# Shaping a minibinder against a Leyella stercorea leucine-rich repeat protein

The target is a leucine-rich repeat domain-containing protein from Leyella stercorea.

Its sequence, which may be one domain of the protein: MFNKDKTTLIAYISKEKNYIIPNSVTNIGDGAFWDCESLTSINIPDGVTNIGNGAFLGCKLLTNINIPDGVTNIGNAAFCGCESLTSINIPNSVTAIGNWAFEECKNLPSKTKSDIINRFGKEAFDS

The starting design, a two-helix minibinder of 63 residues: DEEFEEEEEEEEYEEKMEILLPLIDELLEIVEIMMESGHSSEERRILKRRMRELDERKRELLQ

The site is made of target loops. It runs from M1 and I13, past W34 and the acidic D30, D35 and E37, across L57, N76 and A77, to W100 and its acidic neighbours E103, E104 and D126. All structures and binding effects here come from computation rather than measurement.

Each mutant is made from the running best, initially the starting design, and compared with it. Edits always refer to binder residues.

## The first helix and its neighbours

What happens with L21F and I24K in the first helix, where L21 has no steady partner and I24 rests on target D30? Predicted binding is reduced, and neither edit is kept. F21 reaches target M1 and I10, while K24 hydrogen-bonds to the backbone of target I10 and D30. The binder also shifts, losing its E10 salt bridge to target K4 and its Y13 hydrogen bond to target F2, which may outweigh the gains.

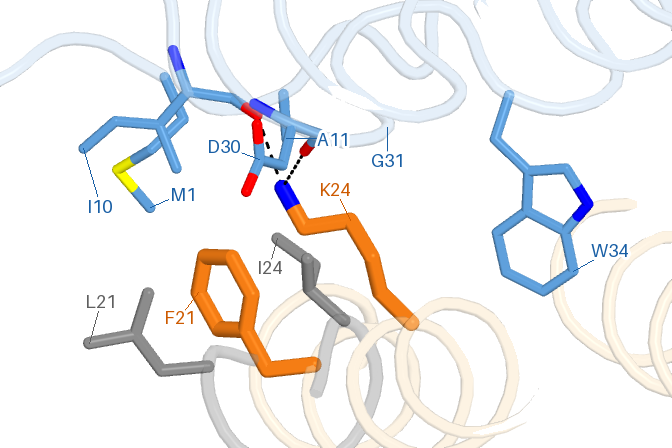
I24K and L21F, with old side chains gray, new ones orange, and target residues including M1, I10, D30 and W34 blue. Only one of the repeated predictions is pictured each time, with dashes for its possible hydrogen bonds; the description keeps to bonds found in a majority of the models.

Further along, binder V31 grazes target L57 and A77, while binder M34 and M35 lie against target W100. What do V31I, M34K and M35S do? Predicted binding is about unchanged, so the starting design stays. I31 fits against target L57, N76, A77 and W100, and K34 forms a salt bridge with target E103. These gains may be offset by the faint contacts of S35 and a shift away from target K4.

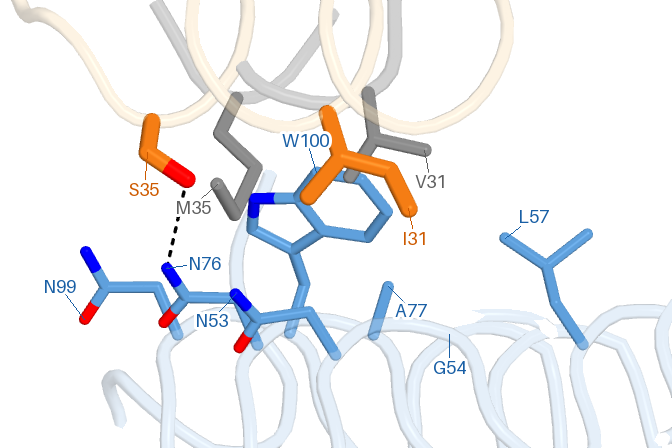
V31I and M35S beside target L57, N76, A77 and W100.

What if M34K and M35S come instead with D55A, replacing a second-helix aspartate that touches target W34 and D35? This mutant is a better predicted binder and becomes the running best. In a shifted pose, K34 pairs with target E103, the S35 backbone hydrogen-bonds to target N99, and A55 only brushes the surface. Binder Y13 now bonds to the backbone of target M1. Removing a negative charge beside target D35 plausibly relieves repulsion, though D55A is not tested alone.

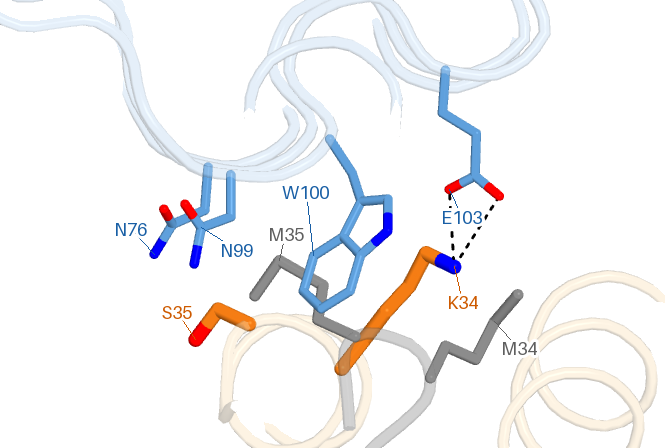
M35S and M34K with target N76, N99, W100 and E103.

Binder I24 now sits on target G31 and W34, and binder V31 on target N76 and A77. How do I24K and V31I fare here? The modelled interaction gets stronger, and both are carried forward. K24 keeps the old contacts and adds hydrogen bonds to the backbone of target I10 and D30, as suits a long carbon chain tipped with an amine. The larger I31 also reaches target N53, L57 and W100. Both edits appear in earlier mutants that bring no gain, so context seems to matter.

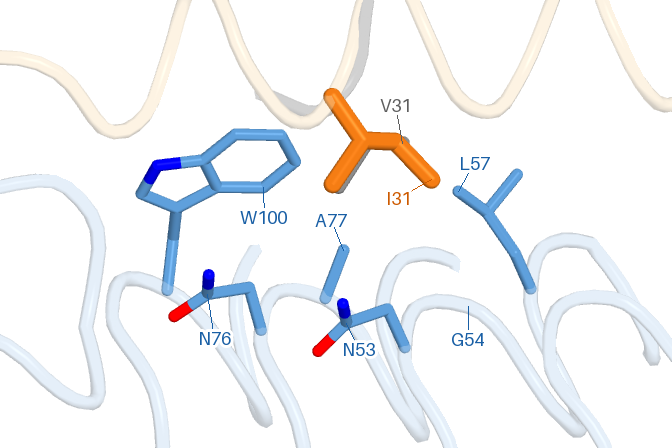
V31I among target N53, L57, N76, A77 and W100.

What comes of K16I, M17E and K58H? Binder K16 touches target I13, binder M17 covers target M1, A11 and I13, and second-helix K58 hydrogen-bonds to the backbone of target W34 and D35. The set is predicted to diminish binding greatly and is dropped. The mutant cannot be placed reliably, so its contacts are unknown. A charge on a hydrophobic patch and a histidine too short for lysine's bonds are possible causes.

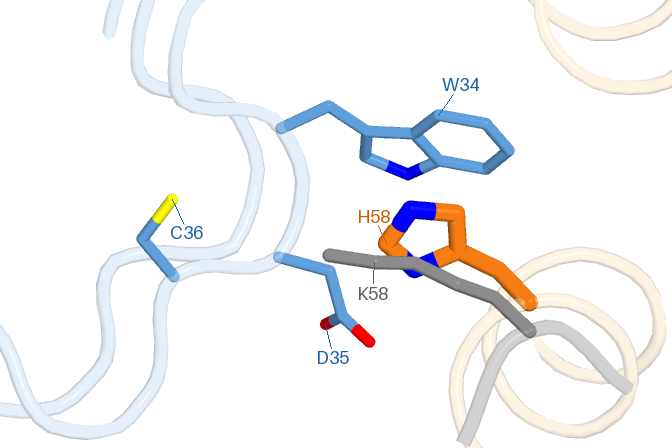
K58H near target W34, D35 and C36.

Binder L23 leans on target W34, and binder K34 meets target W100 and E103. What is the effect of L23Y and K34I? The result is a poorer predicted binder, leaving the running best in place. Y23 still touches target W34. I34 gives up the salt bridge but lies against target N99 and W100, with its backbone bonded to N99. Hydrogen bonds from binder Y13 to target M1 and binder S35 to target N76 disappear, which may contribute.

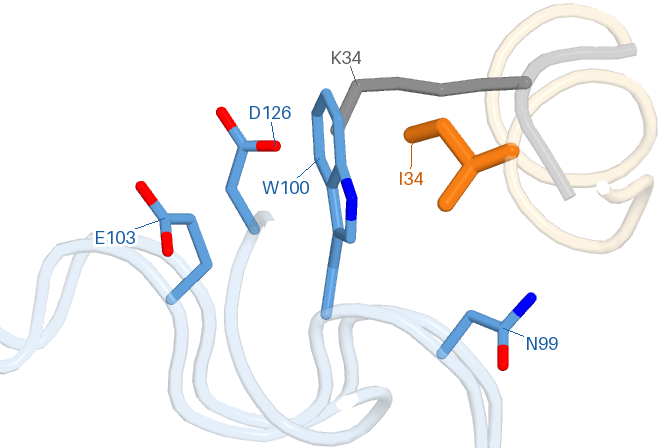
K34I with target N99, W100, E103 and D126.

## Around target M1 and I13

How does the design respond to Y13W, L20F and K24L? Y13 bonds to the backbone of target M1, L20 touches target I13 and W34, and K24 bonds to the backbone of target I10 and D30. Predicted binding is sharply reduced, and the edits are discarded. W13 touches target M1 without the bond, F20 adds target A11, and L24 hardly reaches the surface. Extra hydrophobic bulk apparently cannot replace the lost hydrogen bonds.

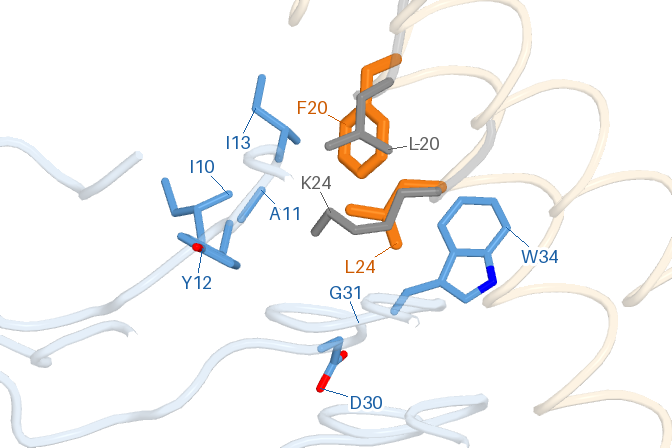
K24L and L20F facing target I10, I13, D30 and W34.

What about Y13V, K24F and I31Q, which replace the same hydrogen-bond donors and the isoleucine nestled by target L57 and A77? The modelled interaction gets much weaker, and the running best stands. No trustworthy pose emerges, so any explanation is tentative. Valine and phenylalanine side chains cannot donate hydrogen bonds, and glutamine brings a polar group to a partly hydrophobic spot.

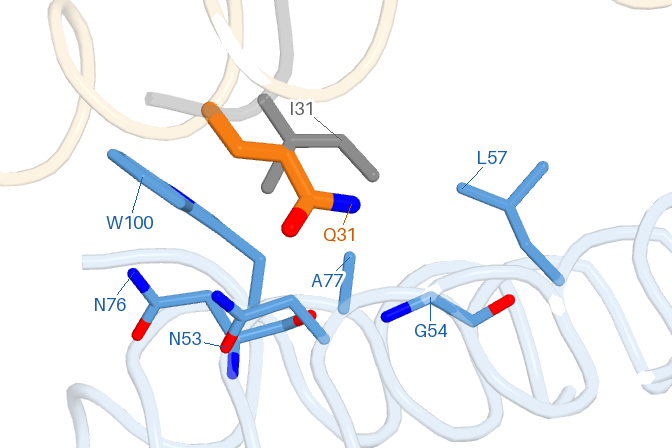
I31Q amid target N53, L57, N76, A77 and W100.

What follows when Y13W, at the tyrosine beside target M1 and I13, is paired with L28I, at the leucine on target D30? This is a far poorer predicted binder and is not kept. I28 retains its partner, while W13 lies against target I13 and S14 with no bond to M1. Binder K24 also loses its bond to target I10, and binder K48 its salt bridge to target E104, suggesting a disturbance along the interface.

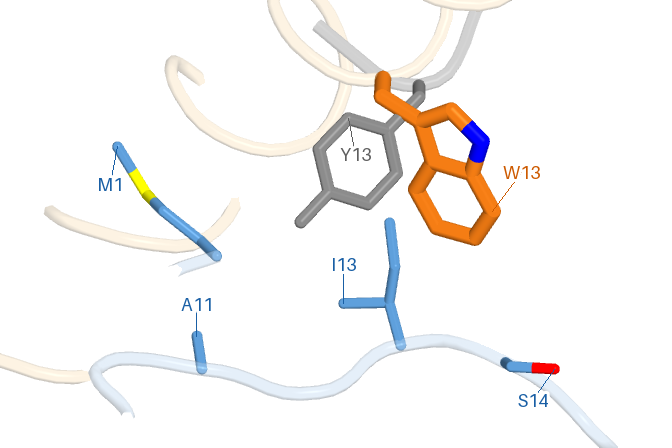
Y13W next to target M1, A11, I13 and S14.

And if Y13W comes with K34M, replacing the lysine that pairs with target E103? Predicted binding is greatly reduced, so this pair is also set aside. W13 touches target M1 and I13 without a hydrogen bond, and M34 merely skims target W100. Binder I31 and M51 lose contact with W100 too. Loosening both ends of the site probably accounts for the drop.

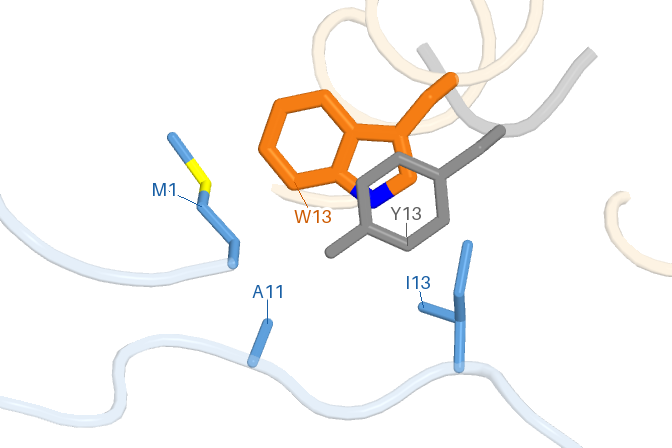
Y13W alongside target M1, A11 and I13.

## The second helix

What do K34I and R44S do together? K34 contacts target W100 and E103, while R44, in the second helix, only grazes target S127. The pair is predicted to boost binding and joins the running best. I34 rests on target N99 and W100, with a backbone hydrogen bond to N99. S44 touches target W100 and hydrogen-bonds to target D126, and binder L47 and K48 also close in on W100. Since K34I fares worse alongside L23Y with R44 present, the small serine may be what lets this cluster settle.

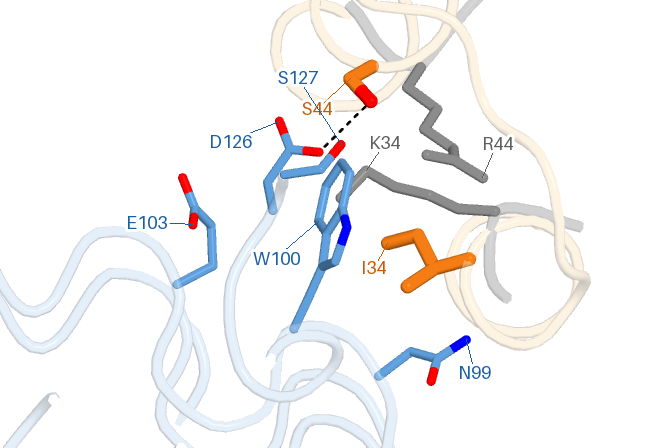
K34I and R44S around target N99, W100, E103 and D126.

Near this helix's end, binder R59 forms salt bridges with target D35 and E37, and binder L62 has no steady partner. Where do R59H and L62W lead? The modelled interaction weakens greatly, and neither is retained. W62 finds target I13, but H59 scarcely reaches target E37. The lost salt bridges are the likely cost, even though arginine sits near the like charge of target K60.

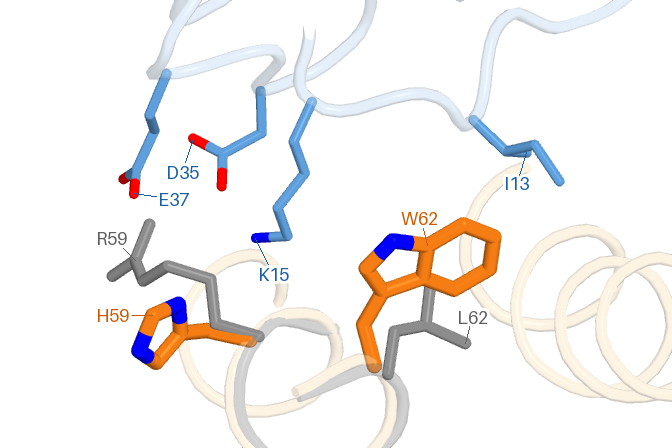
R59H and L62W with target I13, K15, D35 and E37.

## Target W100 and the wider interface

What happens with Y13W and I34K, given that Y13 bonds to target M1 and I34 lies on target N99 and W100? The mutant is a much poorer predicted binder and is dropped. W13 touches target I13 and S14, without tyrosine's bond. K34 regains the salt bridge to target E103, but binder S44 and L47 leave target W100, and the S44 bond to target D126 breaks. Losses at either end could be responsible.

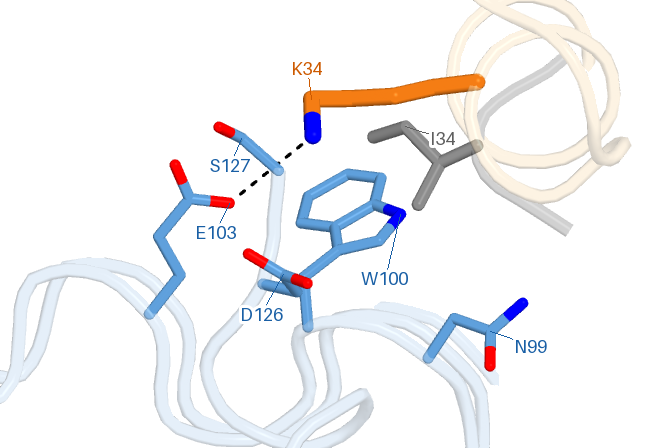
I34K beside target N99, W100, E103 and D126.

How does I34K fare with H39A, at a binder loop residue with no steady target contact? Predicted binding is heavily reduced, and the running best remains. K34 touches target W100 and S127 with no salt bridge, and A39 just brushes S127. Binder S44 switches its hydrogen bond from target D126 to S127 and, like binder L47, loses target W100. This again suggests that the cluster around that tryptophan matters.

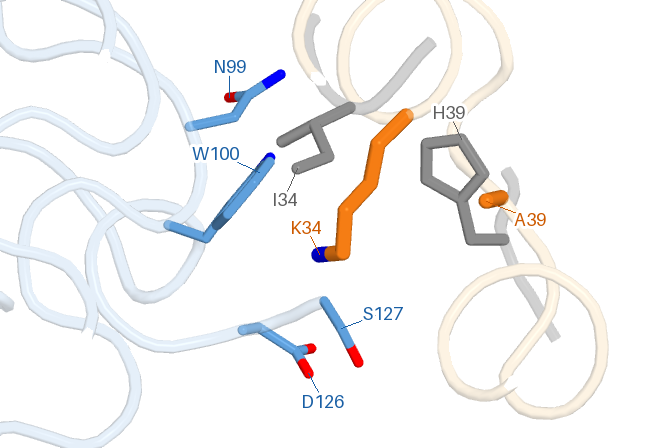
I34K and H39A near target N99, W100, D126 and S127.

What if I34K is joined by E32D, shortening a first-helix glutamate that has no lasting partner? The edits are predicted to diminish binding markedly and are not adopted. D32 makes only faint contact with target N53. K34 pairs with target E103, but this seemingly fails to repay the loss of binder S44 and L47 contacts with target W100.

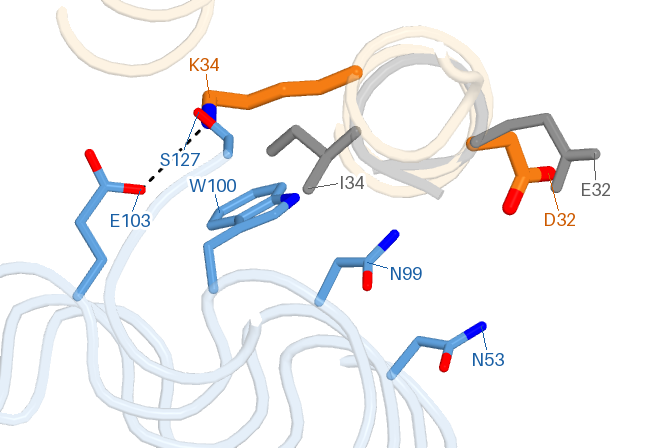
I34K and E32D with target N53, N99, W100 and E103.

The binder's terminal Q63 makes a backbone hydrogen bond to target K15. What results from I34K with Q63P? The modelled interaction gets weaker, so the running best holds. K34 pairs with target E103, while binder S44 loses target W100 and D126. P63 hardly meets target K15, but the backbone of binder L62 takes over that bond, perhaps softening the loss.

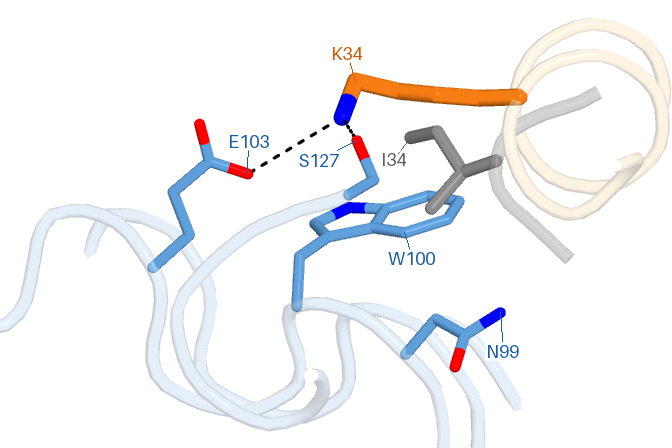
I34K facing target N99, W100, E103 and S127.

Binder L21 now touches target M1, so what does L21F do alongside I34K? Predicted binding is far lower, and both edits are left behind. F21 adds target I10 and K34 pairs with target E103. However, binder L20 loses target I13, and binder S44 loses target W100 and D126, which probably counts for more.

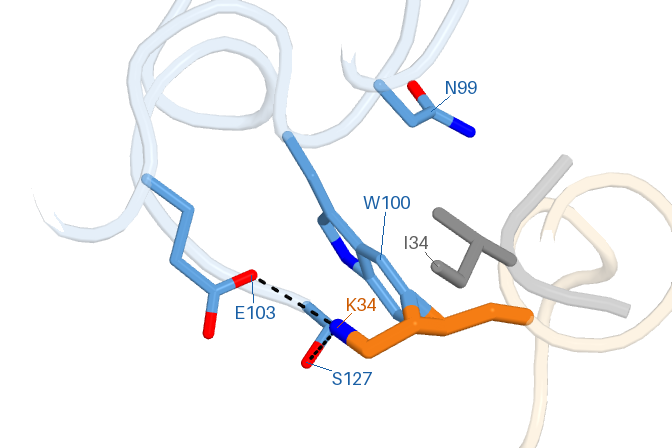
I34K shown with target N99, W100, E103 and S127.

What about I34K with L20F, enlarging the leucine that spans target I13 and W34? This too is a far poorer predicted binder and is not kept. F20 adds target A11 and K34 reaches target E103, while binder S44 and L47 again part from target W100. The recurring loss of S44 contacts points toward I34K, although that edit is never made alone.

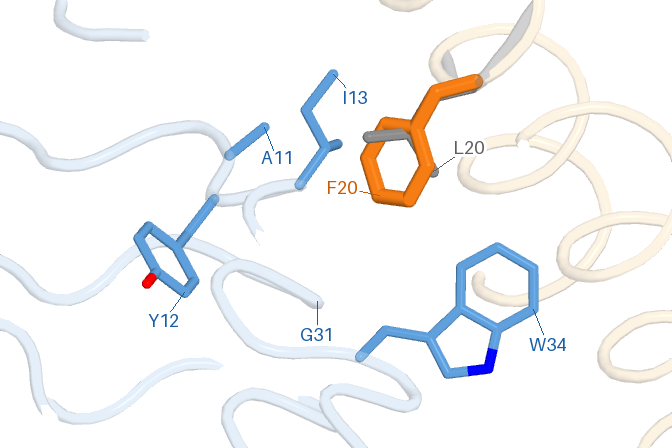
L20F against target A11, Y12, I13 and W34.

How do E32D, S44V and I46R play out? Of the old residues, only S44 steadily engages the target, at W100 and D126. Predicted binding is reduced, and the running best is retained. D32 and second-helix R46 find no steady partner, while V44 keeps target W100 but has no hydroxyl to offer target D126. That missing bond is the simplest explanation, though the other edits could affect the binder's own fold.

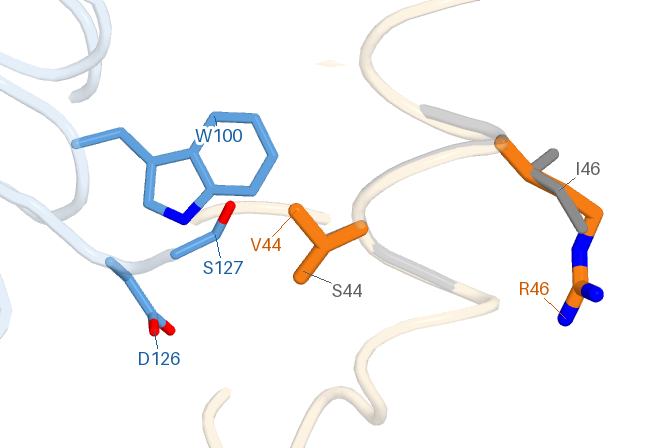
S44V and I46R with target W100, D126 and S127.

## The whole interface

The best design overall is the one reached with K34I and R44S, a far better predicted binder than the start, with a confidently modelled interface. It differs from the start by I24K, V31I, M34I, M35S, R44S and D55A.

Its sequence: DEEFEEEEEEEEYEEKMEILLPLKDELLEIIEIISESGHSSEESRILKRRMRELAERKRELLQ

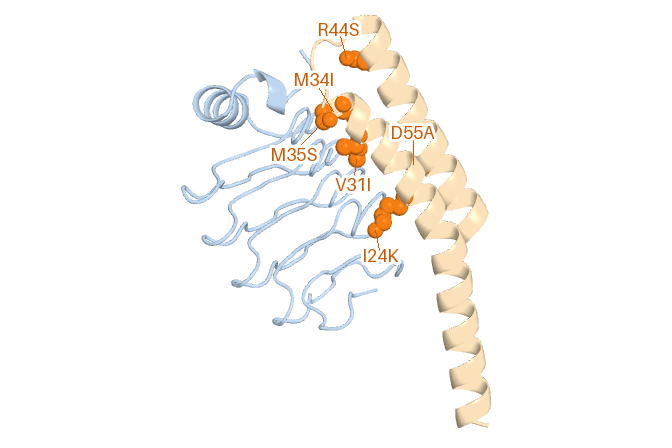
The whole final complex, with the target pale blue, the binder pale orange, and side chains that differ from the start as orange spheres.

What does this target want from a binder? The predictions favor hydrophobic cover for its tryptophans, with hydrogen bonds and complementary charges nearby. Because edits always come in groups, each position's preference is an inference.

Binder leucines 20, 23, 27 and 54 surround target W34, binder M17 covers target M1, A11 and I13, and isoleucine at binder position 31 fills the space by target L57 and A77. Around target W100, the predictions favor binder I34 together with a small hydrogen-bonding serine at 44, supported by L47, K48 and M51. Serine suffices at binder position 35, where the backbone bonds to target N99.

The predictions also favor side chains that can bond to the target's backbone: tyrosine at binder position 13 and lysines at 24 and 58. Near the target's acidic residues, they favor positive binder side chains at 48 and 59 and a small neutral one at 55.

They argue against tryptophan or valine at binder position 13, purely hydrophobic residues at 24, acids at 17 or 55, histidine at 58 or 59, and lysine at 34 once serine occupies 44. No mutant with a new aromatic ring at 20, 21, 23 or 62 improves predicted binding, so added bulk appears a poor trade when existing hydrogen bonds or salt bridges are lost along with it.